Side-chain swaps in a minibinder against a Salegentibacter lipocalin-like protein

The target, a lipocalin-like domain-containing protein from Salegentibacter: MKHYFWMLCMALCFLLSCNSDDSCENSRIAITSMEEEYACNDTRYSLDISTTEEFQLITNIAEYEDKITGTCDPTLIDFTNFDLIIGKVQLTSGNDAIDYSFIESCTEGRNLYVTFIQNDAMIAPVITYHVLVPKAEANKNIEVRIFNQRRA

The starting binder, 64 residues long: GVYYINNIDDLEEFMAEASEDVAFIAALIYWENRVKNQGLSDEEAEELWEELMAIFEEVMERKQ

Modelled complex:
Amino acid sequence: MKHYFWMLCMALCFLLSCNSDDSCENSRIAITSMEEEYACNDTRYSLDISTTEEFQLITNIAEYEDKITGTCDPTLIDFTNFDLIIGKVQLTSGNDAIDYSFIESCTEGRNLYVTFIQNDAMIAPVITYHVLVPKAEANKNIEVRIFNQRRA
Amino acid sequence: GVYYINNIDDLEEFMAEASEDVAFIAALIYWENRVKNQGLSDEEAEELWEELMAIFEEVMERKQ
Repeated sequence: MKHYFWMLCMALCFLLSCNSDDSCENSRIAITSMEEEYACNDTRYSLDISTTEEFQLITNIAEYEDKITGTCDPTLIDFTNFDLIIGKVQLTSGNDAIDYSFIESCTEGRNLYVTFIQNDAMIAPVITYHVLVPKAEANKNIEVRIFNQRRA
Repeated sequence: GVYYINNIDDLEEFMAEASEDVAFIAALIYWENRVKNQGLSDEEAEELWEELMAIFEEVMERKQ
């Protein structure tokens, strides 16, 4: 009885010692979209970029015109206050929606979490994803993490 | 770069390579998205969170 009580106390102390008193705080960064701001419709299919293996960070109109094709008028985009993160992905079924979270971490800079919500349609679409993010003063690293998830 | 997380096994693999704060955030985002998009009940959401935190703690302990 007493020896397993001592082991339980040691386990609790170990768990407490794993806690870090770190003053850094991760933050969710507000984002928007060209669809929301400029009434660009159906951007999953109406915008395109040349690569499927990476994303692009577009910081000005010249880069946009060089790398992006489609029907949305780029002259409306406020590149003074925003940067554009845009990429393309091959899915294995139809796409219902894309959810986004943009988070600055204490240790690894800014991370864009992109979740593709897939349905049962027997198609394999190529989907363009994008967000407009606040322009950063420092050139911080950006990473993209892509989740694929079936709708229940 | 771009990292793909298609399931819990991919998430665990990502956690092993990421810093502790990024690993926790990825688990939180995965959990939030599952709850929202799969219509998890409160009980199902709690069970998933416990599973994710058990994986997170195990991975962080392995990396010490």

The site was a stretch of the target's β-sheet and its adjoining loops. The binder's N-terminal strand paired through backbone hydrogen bonds with target V144 and I146. Its second helix lay across target I103, Y113, T115 and F147, reaching from the C106–E108 loop at one end to D99 and Q149 at the other.

Structures and outcomes alike were computed, not measured, with each effect judged from a predicted interface. Each design made one swap in the incumbent, the best binder up to that point.

Taken alone, the D21Y variant was predicted to bind the target far less tightly than the incumbent. Binder D21, at the start of the second helix, had hydrogen-bonded to target T107 and the backbone of C106. Tyrosine gave up those bonds and lay against target L15, N26, I103 and S105, while binder S19 lost its bond to target T107. Broad aromatic contact seemed a poor exchange for a small polar anchor.

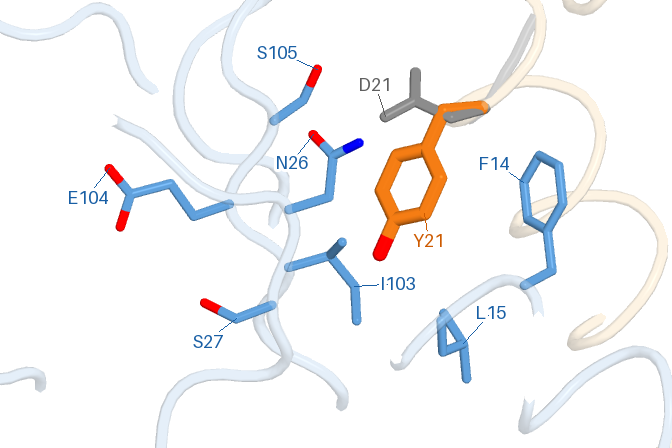
D21Y, with the old binder laid onto the new pose, the old side chain gray, the new one orange, and target residues including L15, N26, I103 and S105 blue. Dashes in these pictures mark polar contacts in a single prediction; the text counts only contacts that most of the models share.

N33D in the binder was expected to lower affinity for the target. Further along the second helix, aspartate kept the hydrogen bond that asparagine had made to target T115 and added a backbone bond to target Q149. However, it also brought a negative charge close to target D99. Since the two side chains are nearly the same shape, repulsion was the likely cost, and new hydrogen bonds elsewhere did not offset it.

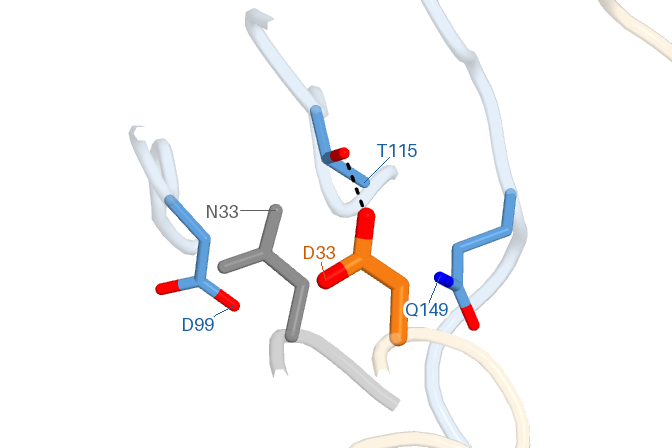
N33D with target D99, T115 and Q149.

Taken on its own, D21L appeared to disfavor modelled binding strongly. Leucine is branched like aspartate, but its side chain cannot hydrogen-bond. It lost the links to target C106 and T107 and only grazed N26 and S105. Binder S19 also lost contacts with target T107 and E108, which suggested that the aspartate helped seat this whole corner against the loop.

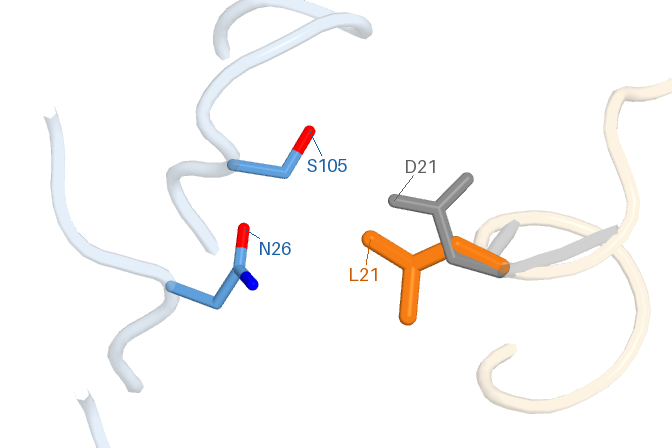
D21L with target N26 and S105, the old binder laid onto the new pose.

G1P, compared with the incumbent, was predicted to reduce affinity for the target. The backbone of the binder's first residue had hydrogen-bonded to target E143 and V144. Proline only brushed those residues and target E54 and R145, and distant binder Q38 lost its bond to target R150. The ring restricts the backbone, and may have kept the terminus from lying along the target strand.

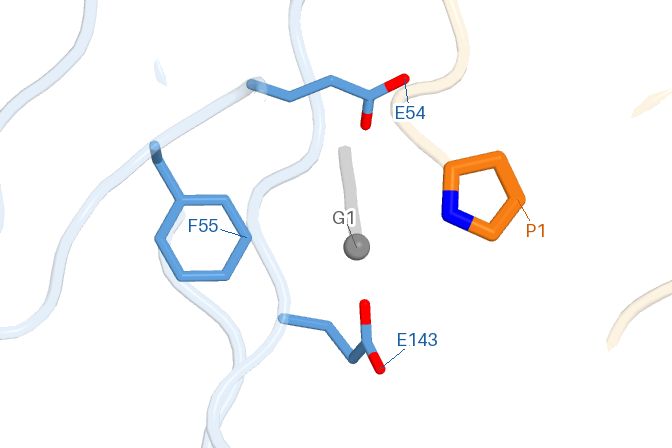
G1P with target E54, F55 and E143.

The D21I variant was predicted to bind much less tightly than the incumbent. Isoleucine rested against target N26 without replacing the bonds to C106 and T107, and binder S19 again lost hydrogen bonds to that loop. Aromatic and aliphatic replacements had now fared similarly, pointing to a need for aspartate's polar chemistry.

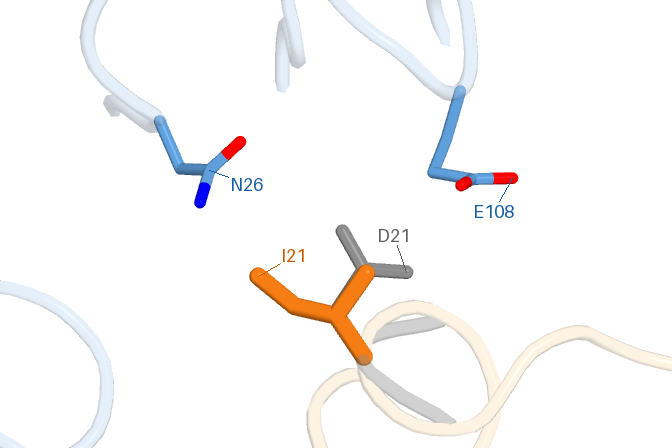
D21I with target N26 and E108, the old binder laid onto the new pose.

E61Q in the binder was expected to leave affinity for the target intact. This position in the third helix had no lasting contact with the target as either glutamate or glutamine, so its charge probably mattered little. Binder Y4 picked up a contact with target V89, to no evident benefit.

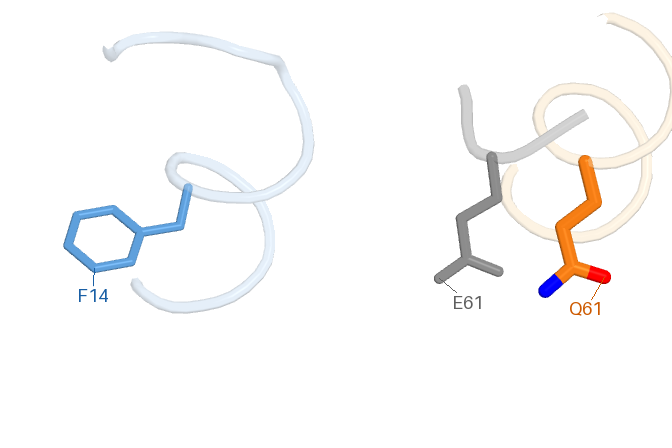
E61Q with target F14.

Taken on its own, Y3M appeared binding-neutral in the prediction. Binder Y3 had joined the strand pairing through backbone bonds to target V144 and I146. Methionine kept the bond to I146 but not the one to V144, and binder Y4 gained contact with target V89. The aromatic ring seemed dispensable at a position that met the target through its main chain.

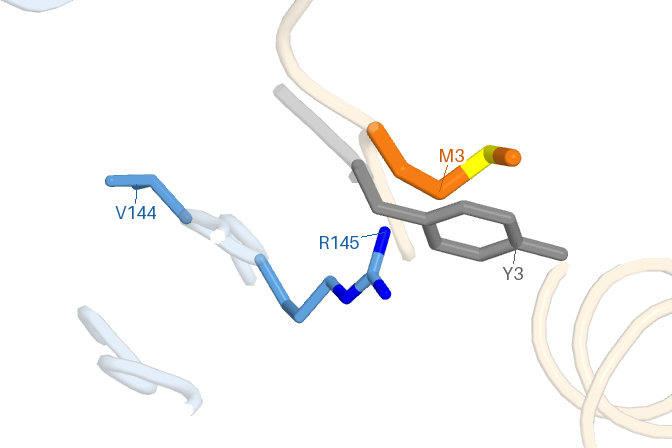
Y3M with target V144 and R145.

E61P, compared with the incumbent, was predicted to preserve affinity. Like glutamate, proline formed no steady contact with the target, although elsewhere binder D21, L28 and W31 newly touched target N26, L12 and F5, respectively. Proline usually disrupts a helix, but so near the binder's C-terminus it probably had little to disturb.

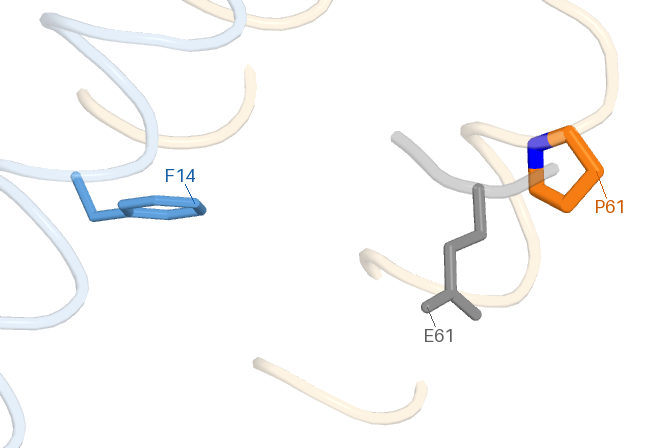
E61P with target F14.

Taken alone, the E61W variant was modelled as binding about as tightly as the incumbent. Even this large aromatic side chain found no consistent partner on the target, and the other contacts were unchanged. Position 61 appeared to lie outside the working interface.

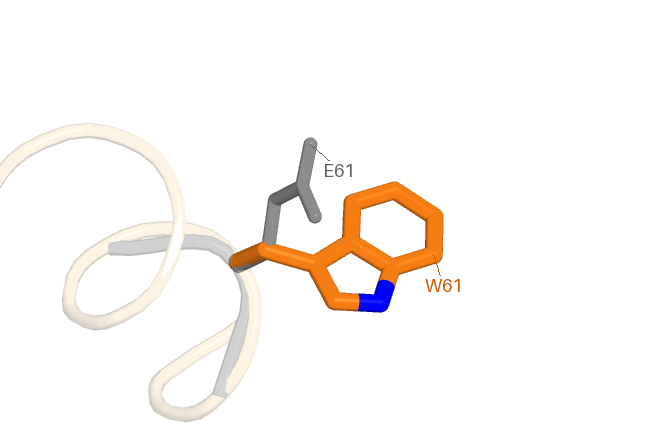
E61W, the old binder laid onto the new pose, with no target residue close enough to draw.

I5K in the binder was expected to lower affinity sharply. In the binder's strand, I5 had made a backbone bond to target I146 and nestled against F147. Lysine held neither contact, and the pose shifted. Binder G1 lost its bonds to target E143 and V144, and binder V2 left target E54, while binder F14 came against target F147. A charged side chain in this hydrophobic spot probably unsettled the strand pairing.

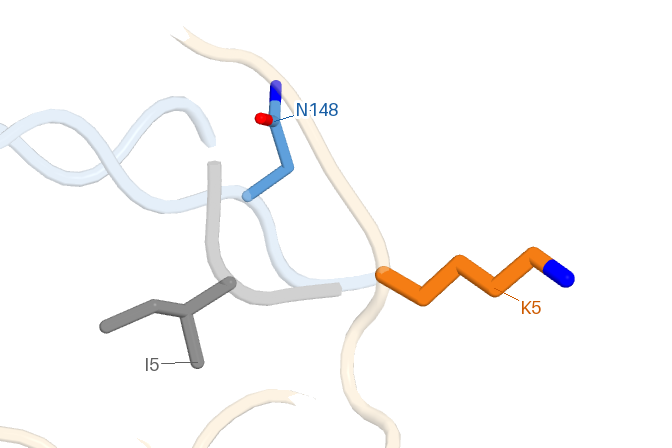
I5K with target N148, the old binder laid onto the new pose.

Taken on its own, N6I appeared to disfavor predicted binding. Binder N6, in the loop just after the strand, had hydrogen-bonded to target N148, whereas isoleucine merely touched it. Binder I5 gained a backbone bond to target N148, but binder G1, V2 and Y3 all lost contact with target V144. The cost may have come from the missing side-chain bond, the loosening at the strand's other end, or both.

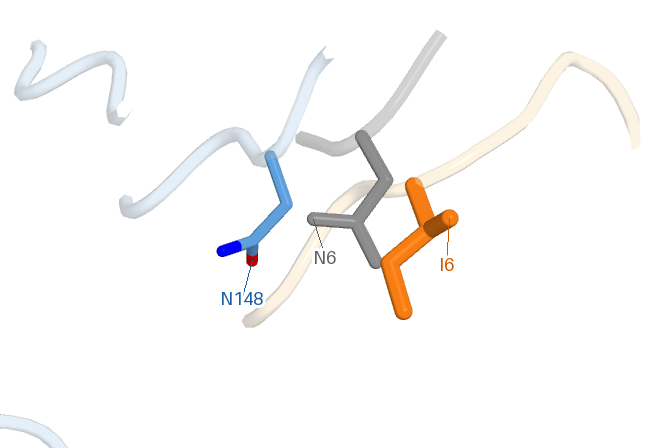
N6I with target N148.

Y3R, compared with the incumbent, was predicted to enhance affinity, and this design replaced the starting binder as incumbent. Arginine kept the same backbone bonds to target V144 and I146. Elsewhere, binder D21 gained a hydrogen bond to target S105, and binder Y4 met target V89, as it also had in neutral designs. Arginine's charge might suit nearby target E143, but no salt bridge appeared, and its own contacts did not explain the gain.

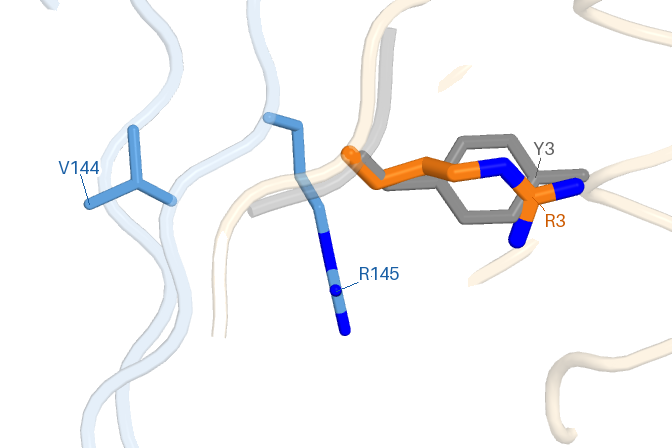
Y3R with target V144 and R145.

The Y4V variant was predicted to bind about as tightly as the incumbent, which now carried Y3R, and was not kept. Binder Y4 had touched target V89 and I146, while the shorter valine reached only I146. Neighbouring contacts were traded, with binder I5 gaining a backbone bond to target N148 and binder G1 losing its bond to target V144. A small, strand-favoring hydrophobic residue seemed sufficient here.

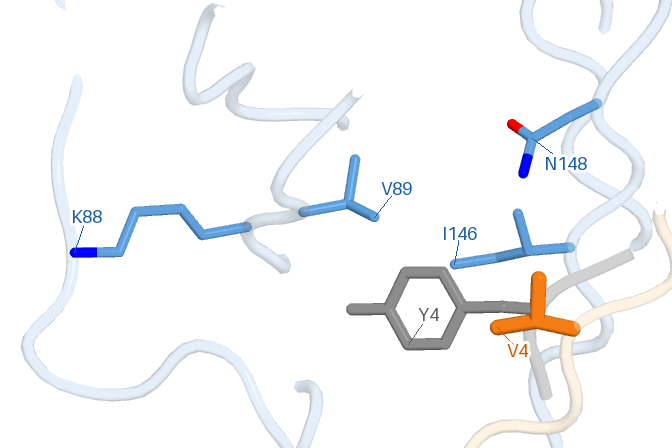
Y4V with target K88, V89, I146 and N148.

N33Q in the binder was expected to raise affinity, and it joined Y3R in the incumbent. Glutamine stayed against target T115 but dropped the hydrogen bond asparagine had made there. Binder N37 regained a bond to target Q149 that had been present at the start, while binder Q38 lost its bond to the backbone of target R150. A longer amide may have let the helix settle more comfortably without placing a negative charge near target D99, though the contacts left the reason uncertain.

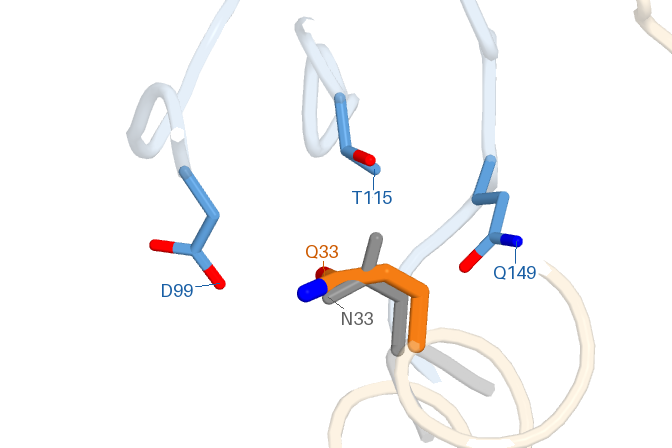
N33Q with target D99, T115 and Q149.

Taken on its own, R34M appeared neutral for computed binding and was not carried forward. Binder R34, in the second helix, had leaned on target Q149. Methionine did the same and added a backbone hydrogen bond to it, while binder F24 newly touched target A11 and F14. A long, flexible side chain apparently served with or without a positive charge.

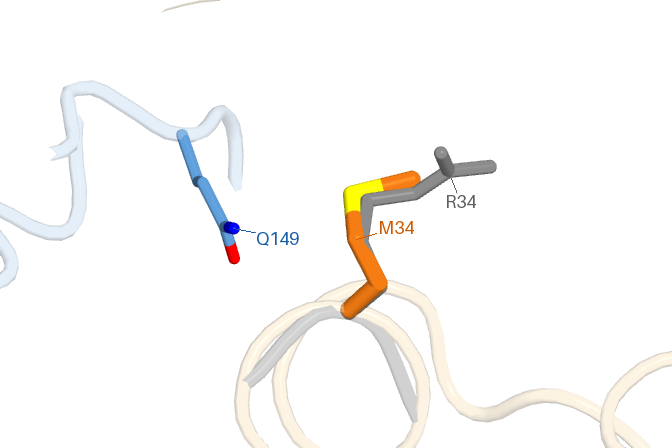
R34M with target Q149, the old binder laid onto the new pose.

I25D, compared with the incumbent, was predicted to enhance affinity, and it was kept. Binder I25, a helical turn beyond D21, had sat against target N26, I103 and Y113. Aspartate let go of Y113, stayed against N26 and I103, and formed a hydrogen bond to N26. Binder D21 also bonded to target N26, and binder Q33 came into contact with target D99. Although the position had looked hydrophobic, a polar network around the target's N26 amide seemed worth more than the lost contact with the tyrosine.

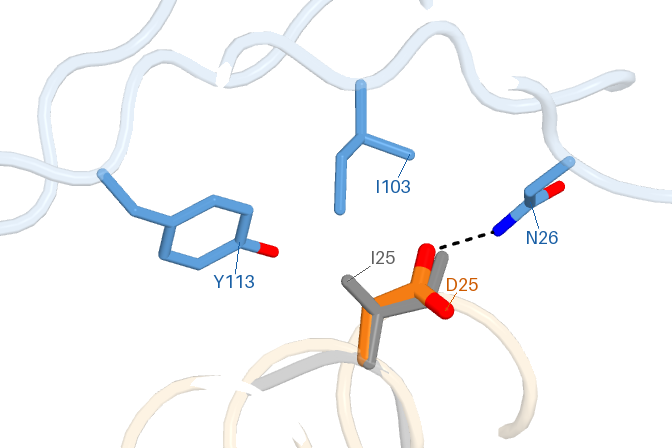
I25D with target N26, I103 and Y113, the old binder laid onto the new pose.

The best design overall combined Y3R, N33Q and I25D. It was predicted to bind far better than the starting binder, and its interface was modelled with confidence.

Its sequence: GVRYINNIDDLEEFMAEASEDVAFDAALIYWEQRVKNQGLSDEEAEELWEELMAIFEEVMERKQ

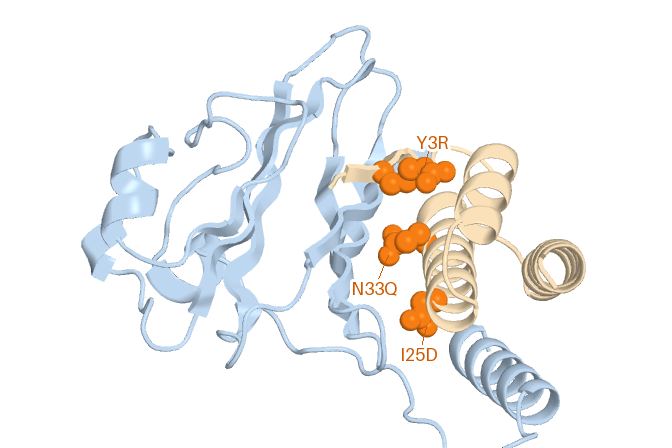
The whole final complex, with the target pale blue, the binder pale orange, and the side chains changed by Y3R, I25D and N33Q as orange spheres.

The predictions favored a binder that paired a strand with target V144–I146 and laid a helix across the neighbouring sheet. Along the binder's N-terminal segment, they preferred glycine to proline at position 1, hydrophobic I5 against target F147, and N6 hydrogen-bonded to target N148. Arginine did best of the residues tried at position 3, and either tyrosine or valine served at position 4. Binder V2, I29 and Y30 supplied further hydrophobic contact, and binder E32 and K36 formed salt bridges with target R28 and D99 in the final complex, although none of these was swapped.

On the binder's second helix, the predictions favored aspartates at positions 21 and 25, which ended up hydrogen-bonded to target N26, with binder D21 also bonded to target S105. They also favored a neutral glutamine at position 33, beside target D99 and T115. Binder position 34 tolerated methionine, and position 61 accepted everything tried. The choices to avoid in the binder were, above all, hydrophobic or aromatic residues at 21 and lysine at 5, followed by proline at 1, isoleucine at 6 and a negative charge at 33.